A tryptophan on one of the target's helices, with a tyrosine and a pair of arginines nearby, marked the site bound by the modelled nanobody (VHH). The target was a type II toxin-antitoxin system RelE/ParE family toxin from an unclassified Mesorhizobium. No binder was made or assayed, and all structures and binding effects are predictions.

Target sequence: MEHEVVFHPQAKVELEELYEHISERASPAIAWSFVAGIRDHCRSLSTFPARGTERTEIKPGLRIVGYRRTVSIAFAVENERVLILGIFYGGRNITPELFEERR

Starting nanobody: QVQLVESGGGLVQAGGSLRLSCAASGRTSTLEAMGWFRQAQGKEREFVATIWWKSGSTYYTNSVKGRFTISRDDATNTVYLQMNSLKPEDTAIYYCAARDIFIVRTSLEPDSYDYWGQGTQVTVSS

The two are predicted to dock like this:
């Protein structure tokens, strides 16, 4: 069964902010490649969504996968879709408060 | 924010040619592809052609292969659609569209593009 992958609005904002961060510190070309890689990794969840670590203690149904050991992608598998709930860079603490408005 | 402005539409006889232009402005560094869609009266908007920003690779719907060519001018952030051997069936409003790297959908359907122009009418008379 194939799931549609969608970004929660806040996850899209986090990805955009990461683009700007890397673009300023390195270059637009480096930012483009890194961010496109994260987006493509998210897309791969469409066909094999039961990946990563379940983190039910943070939020029921939450799963987390890593990307290049520097990014954590938080997501939930719903009926016919995978909802990308957050994209977190640099070992940021992932706490229940981050998801209070994300469903 | 990316703004797209189309130009080049008009009335042309069957067998004739037109060249459509689409100028992109704003935050264009995040773009990964630009393309063209068209909508005939009473029909759904359909994919025509796409050019990928990094590779320069192109893709066309079957009905326009060999007749239409999509290209890009790197200096001006402008995409062109050269339409040759036009047929009455090509009559439609032509829309420029763009997608950035934040689009997670993979299809070439309209819902996989975030930025749209206002459209330019192409009318091919017999």
């Amino acid at each position: 069964m194939e799931h549609e992958v969608v970004f929660h609005p806040q996850a899209k904002v986090e990805l955009e902010e990461l683009y700007e961060h890397i673009s300023e510190r390195a270059s637009p070309a480096i930012a483009w490649s890194f961010v496109a890689g994260i987006r493509d990794h998210c897309r791969s969840l469409s066909t094999f969504p039961a990946r990563g670590t379940e983190r039910t203690e943070i939020k029921p149904g939450l799963r987390i996968v890593g990307y290049r050991r520097t990014v954590s992608i938080a997501f939930a598998v719903e009926n016919e879709r995978v909802l990308i709930l957050g994209i977190f860079y640099g070992g940021r603490n992932i706490t229940p408060e981050l998801f209070e408005e994300r469903r | 924010q990316v703004q797209l402005v189309e130009s080049g539409g008009g009335l042309v006889q069957a067998g004739g040619s037109l060249r459509l232009s689409c100028a992109a402005s704003g935050r264009t560094s995040t773009l990964e592809a630009m393309g063209w869609f068209r909508q005939a009266q009473g029909k759904e908007r359909e994919f025509v052609a796409t050019i990928w920003w990094k590779s320069g690779s192109t893709y066309y719907t079957n009905s326009v292969k060999g007749r239409f060519t999509i290209s890009r001018d790197d200096a001006t952030n402008t995409v062109y659609l050269q339409m040759n051997s036009l047929k009455p069936e090509d009559t439609a409003i032509y829309y420029c569209a763009a997608r950035d790297i934040f689009i997670v959908r993979t299809s070439l359907e309209p819902d996989s593009y975030d930025y749209w122009g206002q459209g330019t009418q192409v009318t091919v008379s017999s």

Numbering runs sequentially along each chain, not by an antibody scheme. Mutations fell in the binder's CDR1 (positions 29–32), CDR2 (54) and CDR3 (101–106). Each variant was built on and compared with the template, the best design up to that point.

In p.Lys54Phe + p.Ile101Met + p.Ile103Gly + p.Thr106Asn, the replaced lysine had touched target Trp32, Ile101 target Tyr19, Trp32 and Val35, and Thr106 target Arg43. The Ile103 backbone had hydrogen-bonded to target Arg39 and Arg43. The variant came out far behind in the prediction. The pose shifted, Gly103 lost the Arg39 bond and Asn106 made no steady contact. Glycine may have loosened the loop, but no mutation was isolated.

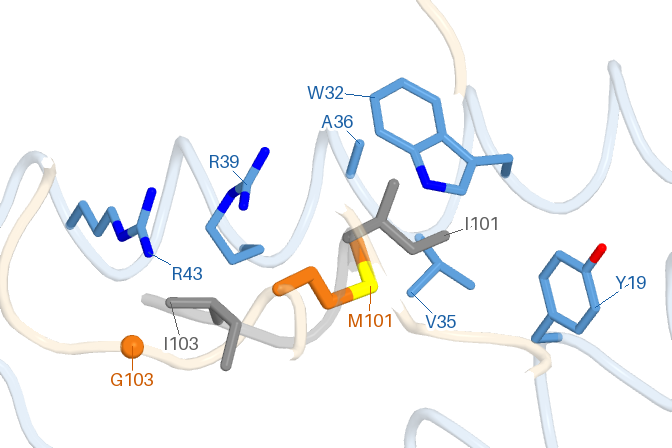
Mutations p.Ile101Met and p.Ile103Gly near target Trp32, Arg39 and Arg43, with old side chains gray, new ones orange and target residues blue. These views use one predicted model apiece and draw its polar contacts as dashes; the text follows the consensus of the predictions, so the two can differ.

The pair p.Thr30Gln + p.Val104Ala altered residues lying against target Tyr19 and against the target strand at Val5 and Phe7, respectively. The prediction put it level with the template. Both new residues kept those contacts, suggesting some tolerance at each position.

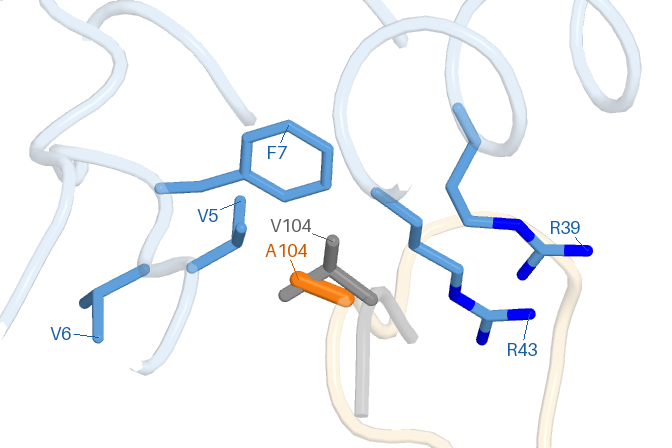
Mutation p.Val104Ala with target Val5, Phe7 and Arg43.

The mutation p.Ile103Pro replaced the residue whose backbone bonded to both target arginines. It fell far behind in the prediction, and no reliable pose emerged. Proline restricts backbone geometry, which probably left the loop unable to present its carbonyls to the arginines.

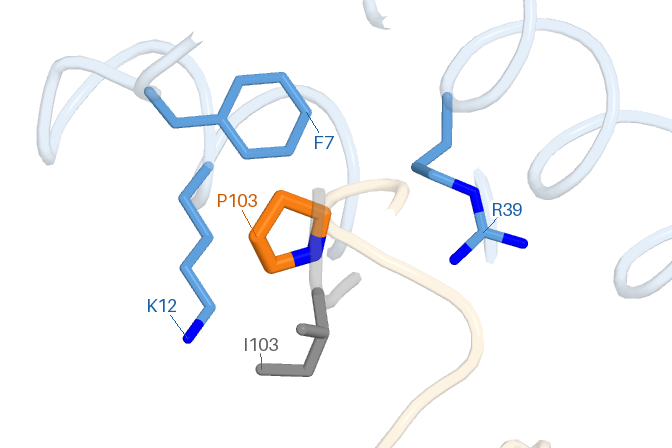
Mutation p.Ile103Pro, overlaid on the template's pose, with target Phe7, Lys12 and Arg39.

With p.Thr30Ile, the contact with target Tyr19 was changed alone. This variant came out ahead in the prediction and became the template. Ile30 stayed on the ring, and binder Val104 additionally reached target Val6 and Arg39. A larger, nonpolar side chain probably suited the aromatic face better than threonine did.

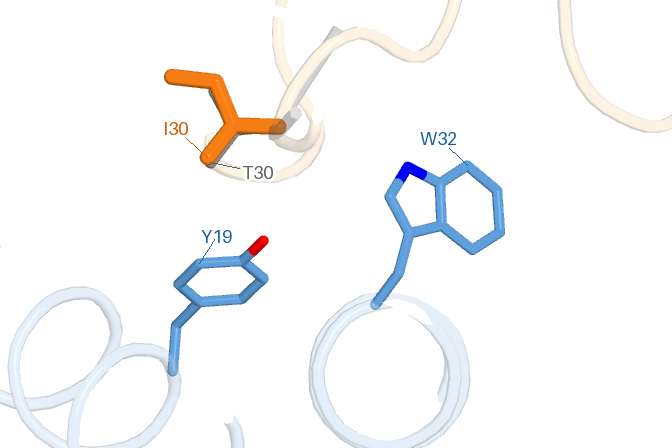
Mutation p.Thr30Ile with target Tyr19 and Trp32.

In p.Ser29Asp + p.Val104Leu, the serine had hydrogen-bonded to target Tyr19, and the valine had rested on target Val5, Val6, Phe7 and Arg39. The prediction placed the pair ahead, and both were carried forward. Asp29 bonded to Tyr19 through side chain and backbone, while Leu104 kept the valine's partners, although binder Phe102 and Asp114 lost contact with target Lys12. Either the added bond or fuller hydrophobic packing could account for the gain.

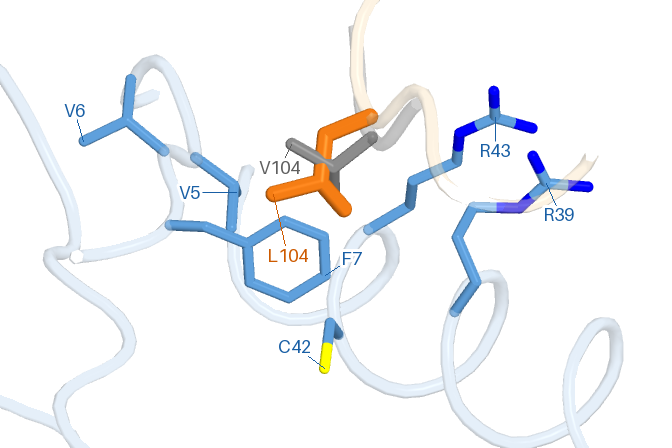
Mutation p.Val104Leu with target Val5, Val6, Phe7 and Arg39.

The variant p.Ile30Val + p.Arg105Trp changed the residue on target Tyr19 and an arginine paired with target Glu4. It came out behind in the prediction. Val30 still touched Tyr19, and Trp105 kept a backbone bond to target Arg43 but no salt bridge. Reduced cover of the tyrosine or the tryptophan's bulk may have contributed.

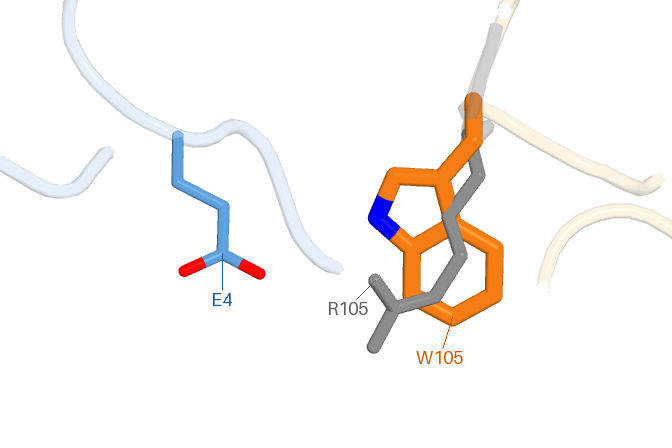
Mutation p.Arg105Trp with target Glu4.

The combination p.Leu31Glu + p.Ile101Phe + p.Phe102Tyr + p.Thr106Pro involved a backbone bond to target Trp32, the CDR3 pair covering the target helices around Tyr19 and Val35, and a contact with target Arg43. It finished far behind in the prediction. Without a dependable pose, the loss could not be assigned to any one mutation.

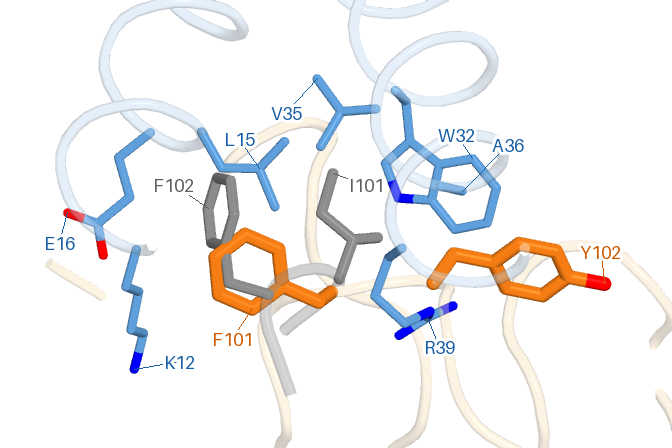
Mutations p.Ile101Phe and p.Phe102Tyr, overlaid on the template's pose, with target Leu15, Trp32 and Val35.

In p.Ile30Trp + p.Glu32Tyr, the isoleucine had covered target Tyr19, while the glutamate had lain on target Trp32 and formed a salt bridge with target Arg39. The prediction left this variant far behind, with its placement unresolved. Crowding by the new rings and loss of the negative charge were both plausible causes.

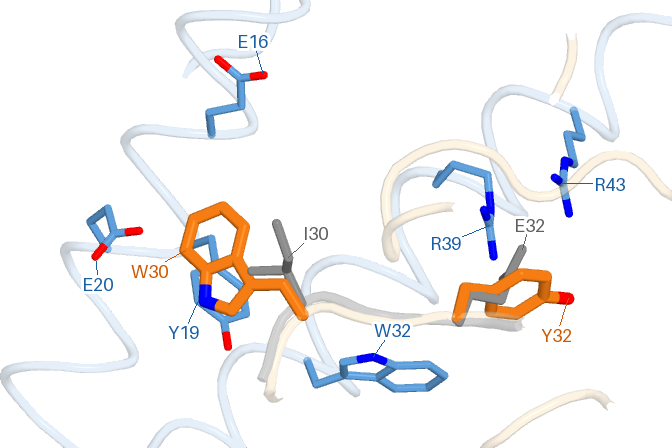
Mutations p.Ile30Trp and p.Glu32Tyr, overlaid on the template's pose, with target Tyr19, Trp32 and Arg39.

The pair p.Ile103Leu + p.Thr106Asn changed the residue backbone-bonded to target Arg39 and Arg43 and the one resting on Arg43. The predicted result was about even. All these contacts persisted, consistent with position 103 acting mainly through its backbone.

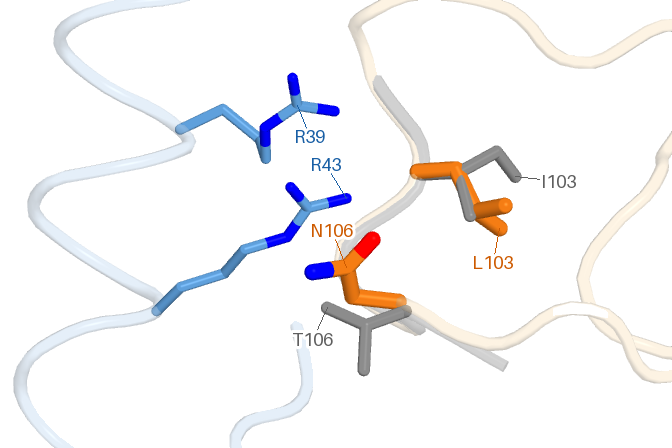
Mutations p.Ile103Leu and p.Thr106Asn with target Arg39 and Arg43.

The mutation p.Arg105Lys shortened the salt-bridge partner of target Glu4. It drew level in the prediction. Lys105 lost the bridge but retained the backbone bond to target Arg43, so the bridge appeared to contribute little.

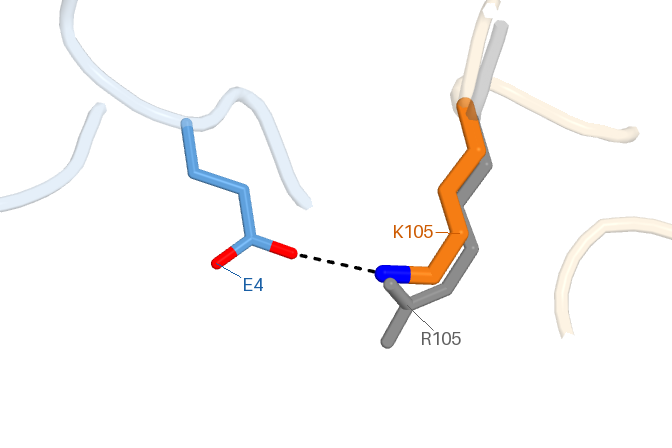
Mutation p.Arg105Lys with target Glu4.

In p.Leu31Trp + p.Glu32Asp + p.Leu104Arg + p.Thr106Ser, the original CDR1 residues had engaged target Trp32 and Arg39, and those in CDR3 the target strand and Arg43. The variant came out far behind in the prediction and could not be placed reliably. An arginine between hydrophobic residues and the target's own arginines was one likely liability among several.

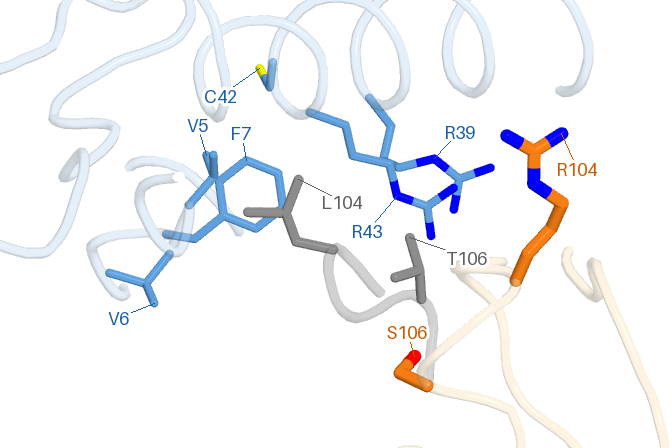
Mutations p.Leu104Arg and p.Thr106Ser, overlaid on the template's pose, with target Phe7, Arg39 and Arg43.

The single mutation p.Phe102Ile removed a ring that lay across target Leu15, Glu16, Tyr19 and Val35. The prediction put it far behind, with no trustworthy pose. Isoleucine is also hydrophobic, so the site probably needed the reach and flat shape of a ring.

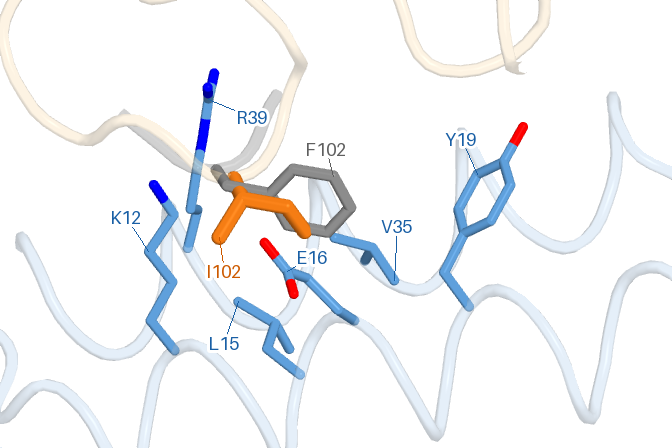
Mutation p.Phe102Ile with target Leu15, Glu16, Tyr19 and Val35.

With p.Glu32Pro, the binder gave up the glutamate that touched target Trp32 and paired with target Arg39. This variant ended far behind in the prediction and lacked a credible pose. Proline removed the charge and may also have distorted CDR1.

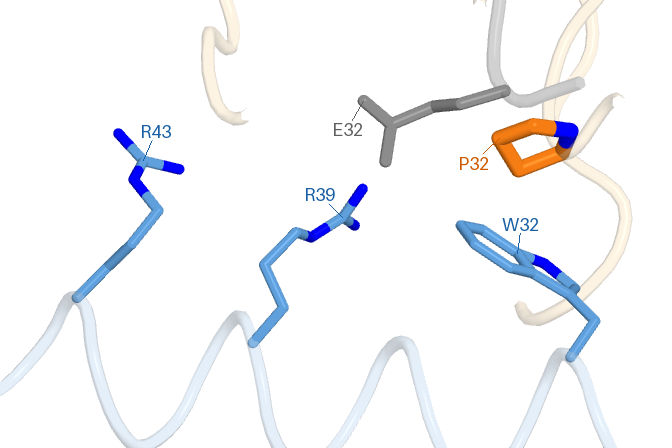
Mutation p.Glu32Pro with target Trp32, Arg39 and Arg43.

The same glutamate was replaced in p.Glu32Trp, which came out far behind in the prediction. The new ring only grazed target Arg39, the pose moved, and binder Ile103 lost its bonds to both target arginines. The glutamate may therefore have helped hold Arg39 in place for CDR3.

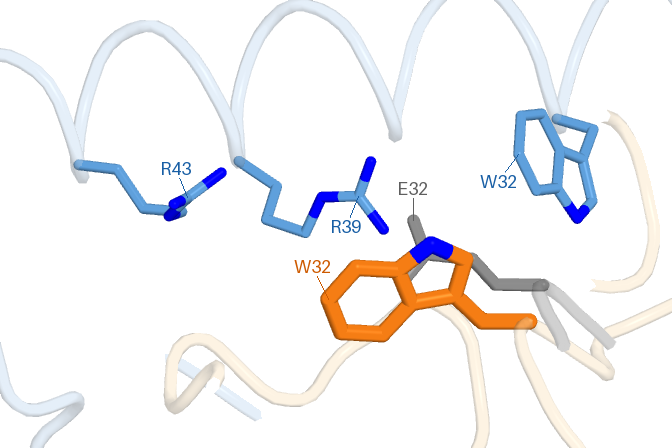
Mutation p.Glu32Trp with target Trp32, Arg39 and Arg43.

The mutation p.Leu104Ile altered the branching of the side chain on target Val5, Val6, Phe7 and Arg39. The prediction showed essentially no change. Ile104 traded Val6 for packing on target Arg43, suggesting that either aliphatic shape fitted.

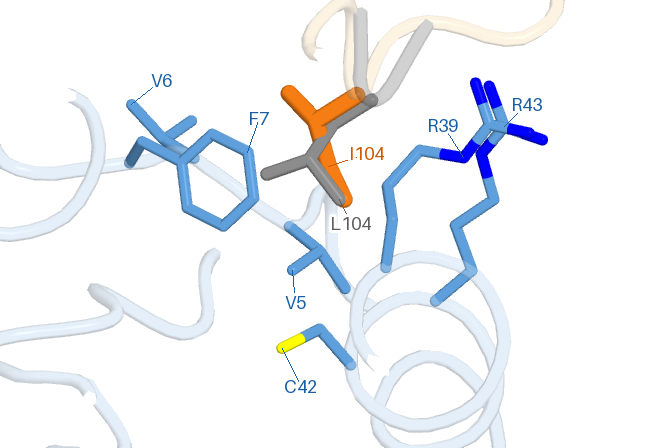
Mutation p.Leu104Ile with target Val5, Val6, Phe7 and Arg43.

In p.Ile101Met + p.Leu104Phe, the old residues had contacted target Tyr19, Trp32 and Val35 and the target strand, respectively. The pair fell behind in the prediction. Met101 kept its partners and added target Ala36, but Phe104 left the strand, lost its backbone bond and lay only against the arginines. The ring was possibly too large for that space.

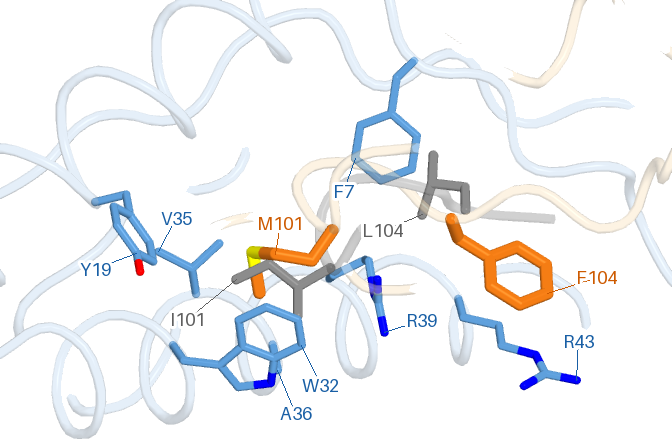
Mutations p.Ile101Met and p.Leu104Phe with target Phe7, Trp32, Arg39 and Arg43.

The variant p.Leu104Gln + p.Thr106Glu put polar and charged groups where the binder had met the target strand and Arg43. It came out far behind in the prediction. Glu106 formed a salt bridge with Arg43, but Gln104 only brushed the strand, and backbone bonds from binder residues 103 and 105 to the arginines were lost. The new ion pair apparently could not offset these losses.

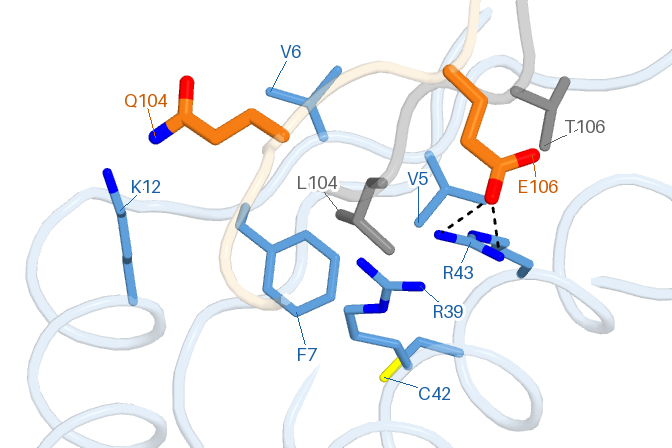
Mutations p.Leu104Gln and p.Thr106Glu with target Val5, Phe7 and Arg43.

In p.Lys54Arg + p.Ile101Val + p.Phe102Tyr + p.Ile103Gln, the lysine had touched target Trp32, residues 101 and 102 had covered the helices, and residue 103 had bonded to the arginines. The variant came out ahead in the prediction and became the template. Arg54 stayed on Trp32 and Gln103 kept both backbone bonds. Val101 and Tyr102 left target Tyr19 but reached target Ala36 and Lys12, respectively, and binder Ile30 gained a backbone bond to Trp32. Tyr102 had earlier accompanied Phe101 in a variant predicted far behind, so it may need a smaller neighbour, though no mutation here was isolated.

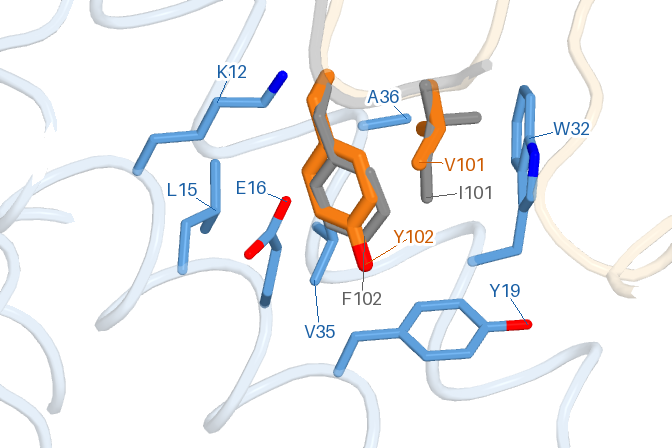
Mutations p.Phe102Tyr and p.Ile101Val with target Lys12, Leu15, Glu16, Trp32 and Val35.

This was the best design overall, far ahead of the start in the prediction and with a confidently modelled interface. It carried p.Ser29Asp + p.Thr30Ile + p.Lys54Arg + p.Ile101Val + p.Phe102Tyr + p.Ile103Gln + p.Val104Leu.

Final nanobody: QVQLVESGGGLVQAGGSLRLSCAASGRTDILEAMGWFRQAQGKEREFVATIWWRSGSTYYTNSVKGRFTISRDDATNTVYLQMNSLKPEDTAIYYCAARDVYQLRTSLEPDSYDYWGQGTQVTVSS

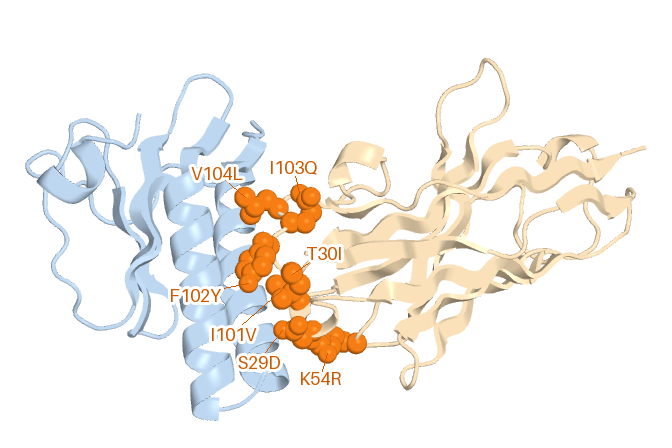
The final complex, with the target pale blue, the binder pale orange and side chains that differ from the start as orange spheres.

The predictions favored a binder with glutamate at position 32, against target Trp32 and Arg39, and an aromatic ring at 102, over target Leu15, Glu16 and Val35. They favored isoleucine at 30 on target Tyr19, a compact aliphatic residue at 101, and leucine or isoleucine at 104 on the target strand. Asp29 and Arg54 belonged to improved designs but were never examined alone. The backbone of residues 101 and 103–105 bonded to target Arg39 and Arg43, while the side chains at 103, 105 and 106 tolerated some variation. The predictions disfavored replacing binder Glu32, removing the ring at 102 and placing proline at 103. Less certainly, because other mutations accompanied them, they disfavored glycine at 103 and aromatic, polar or charged residues at 104.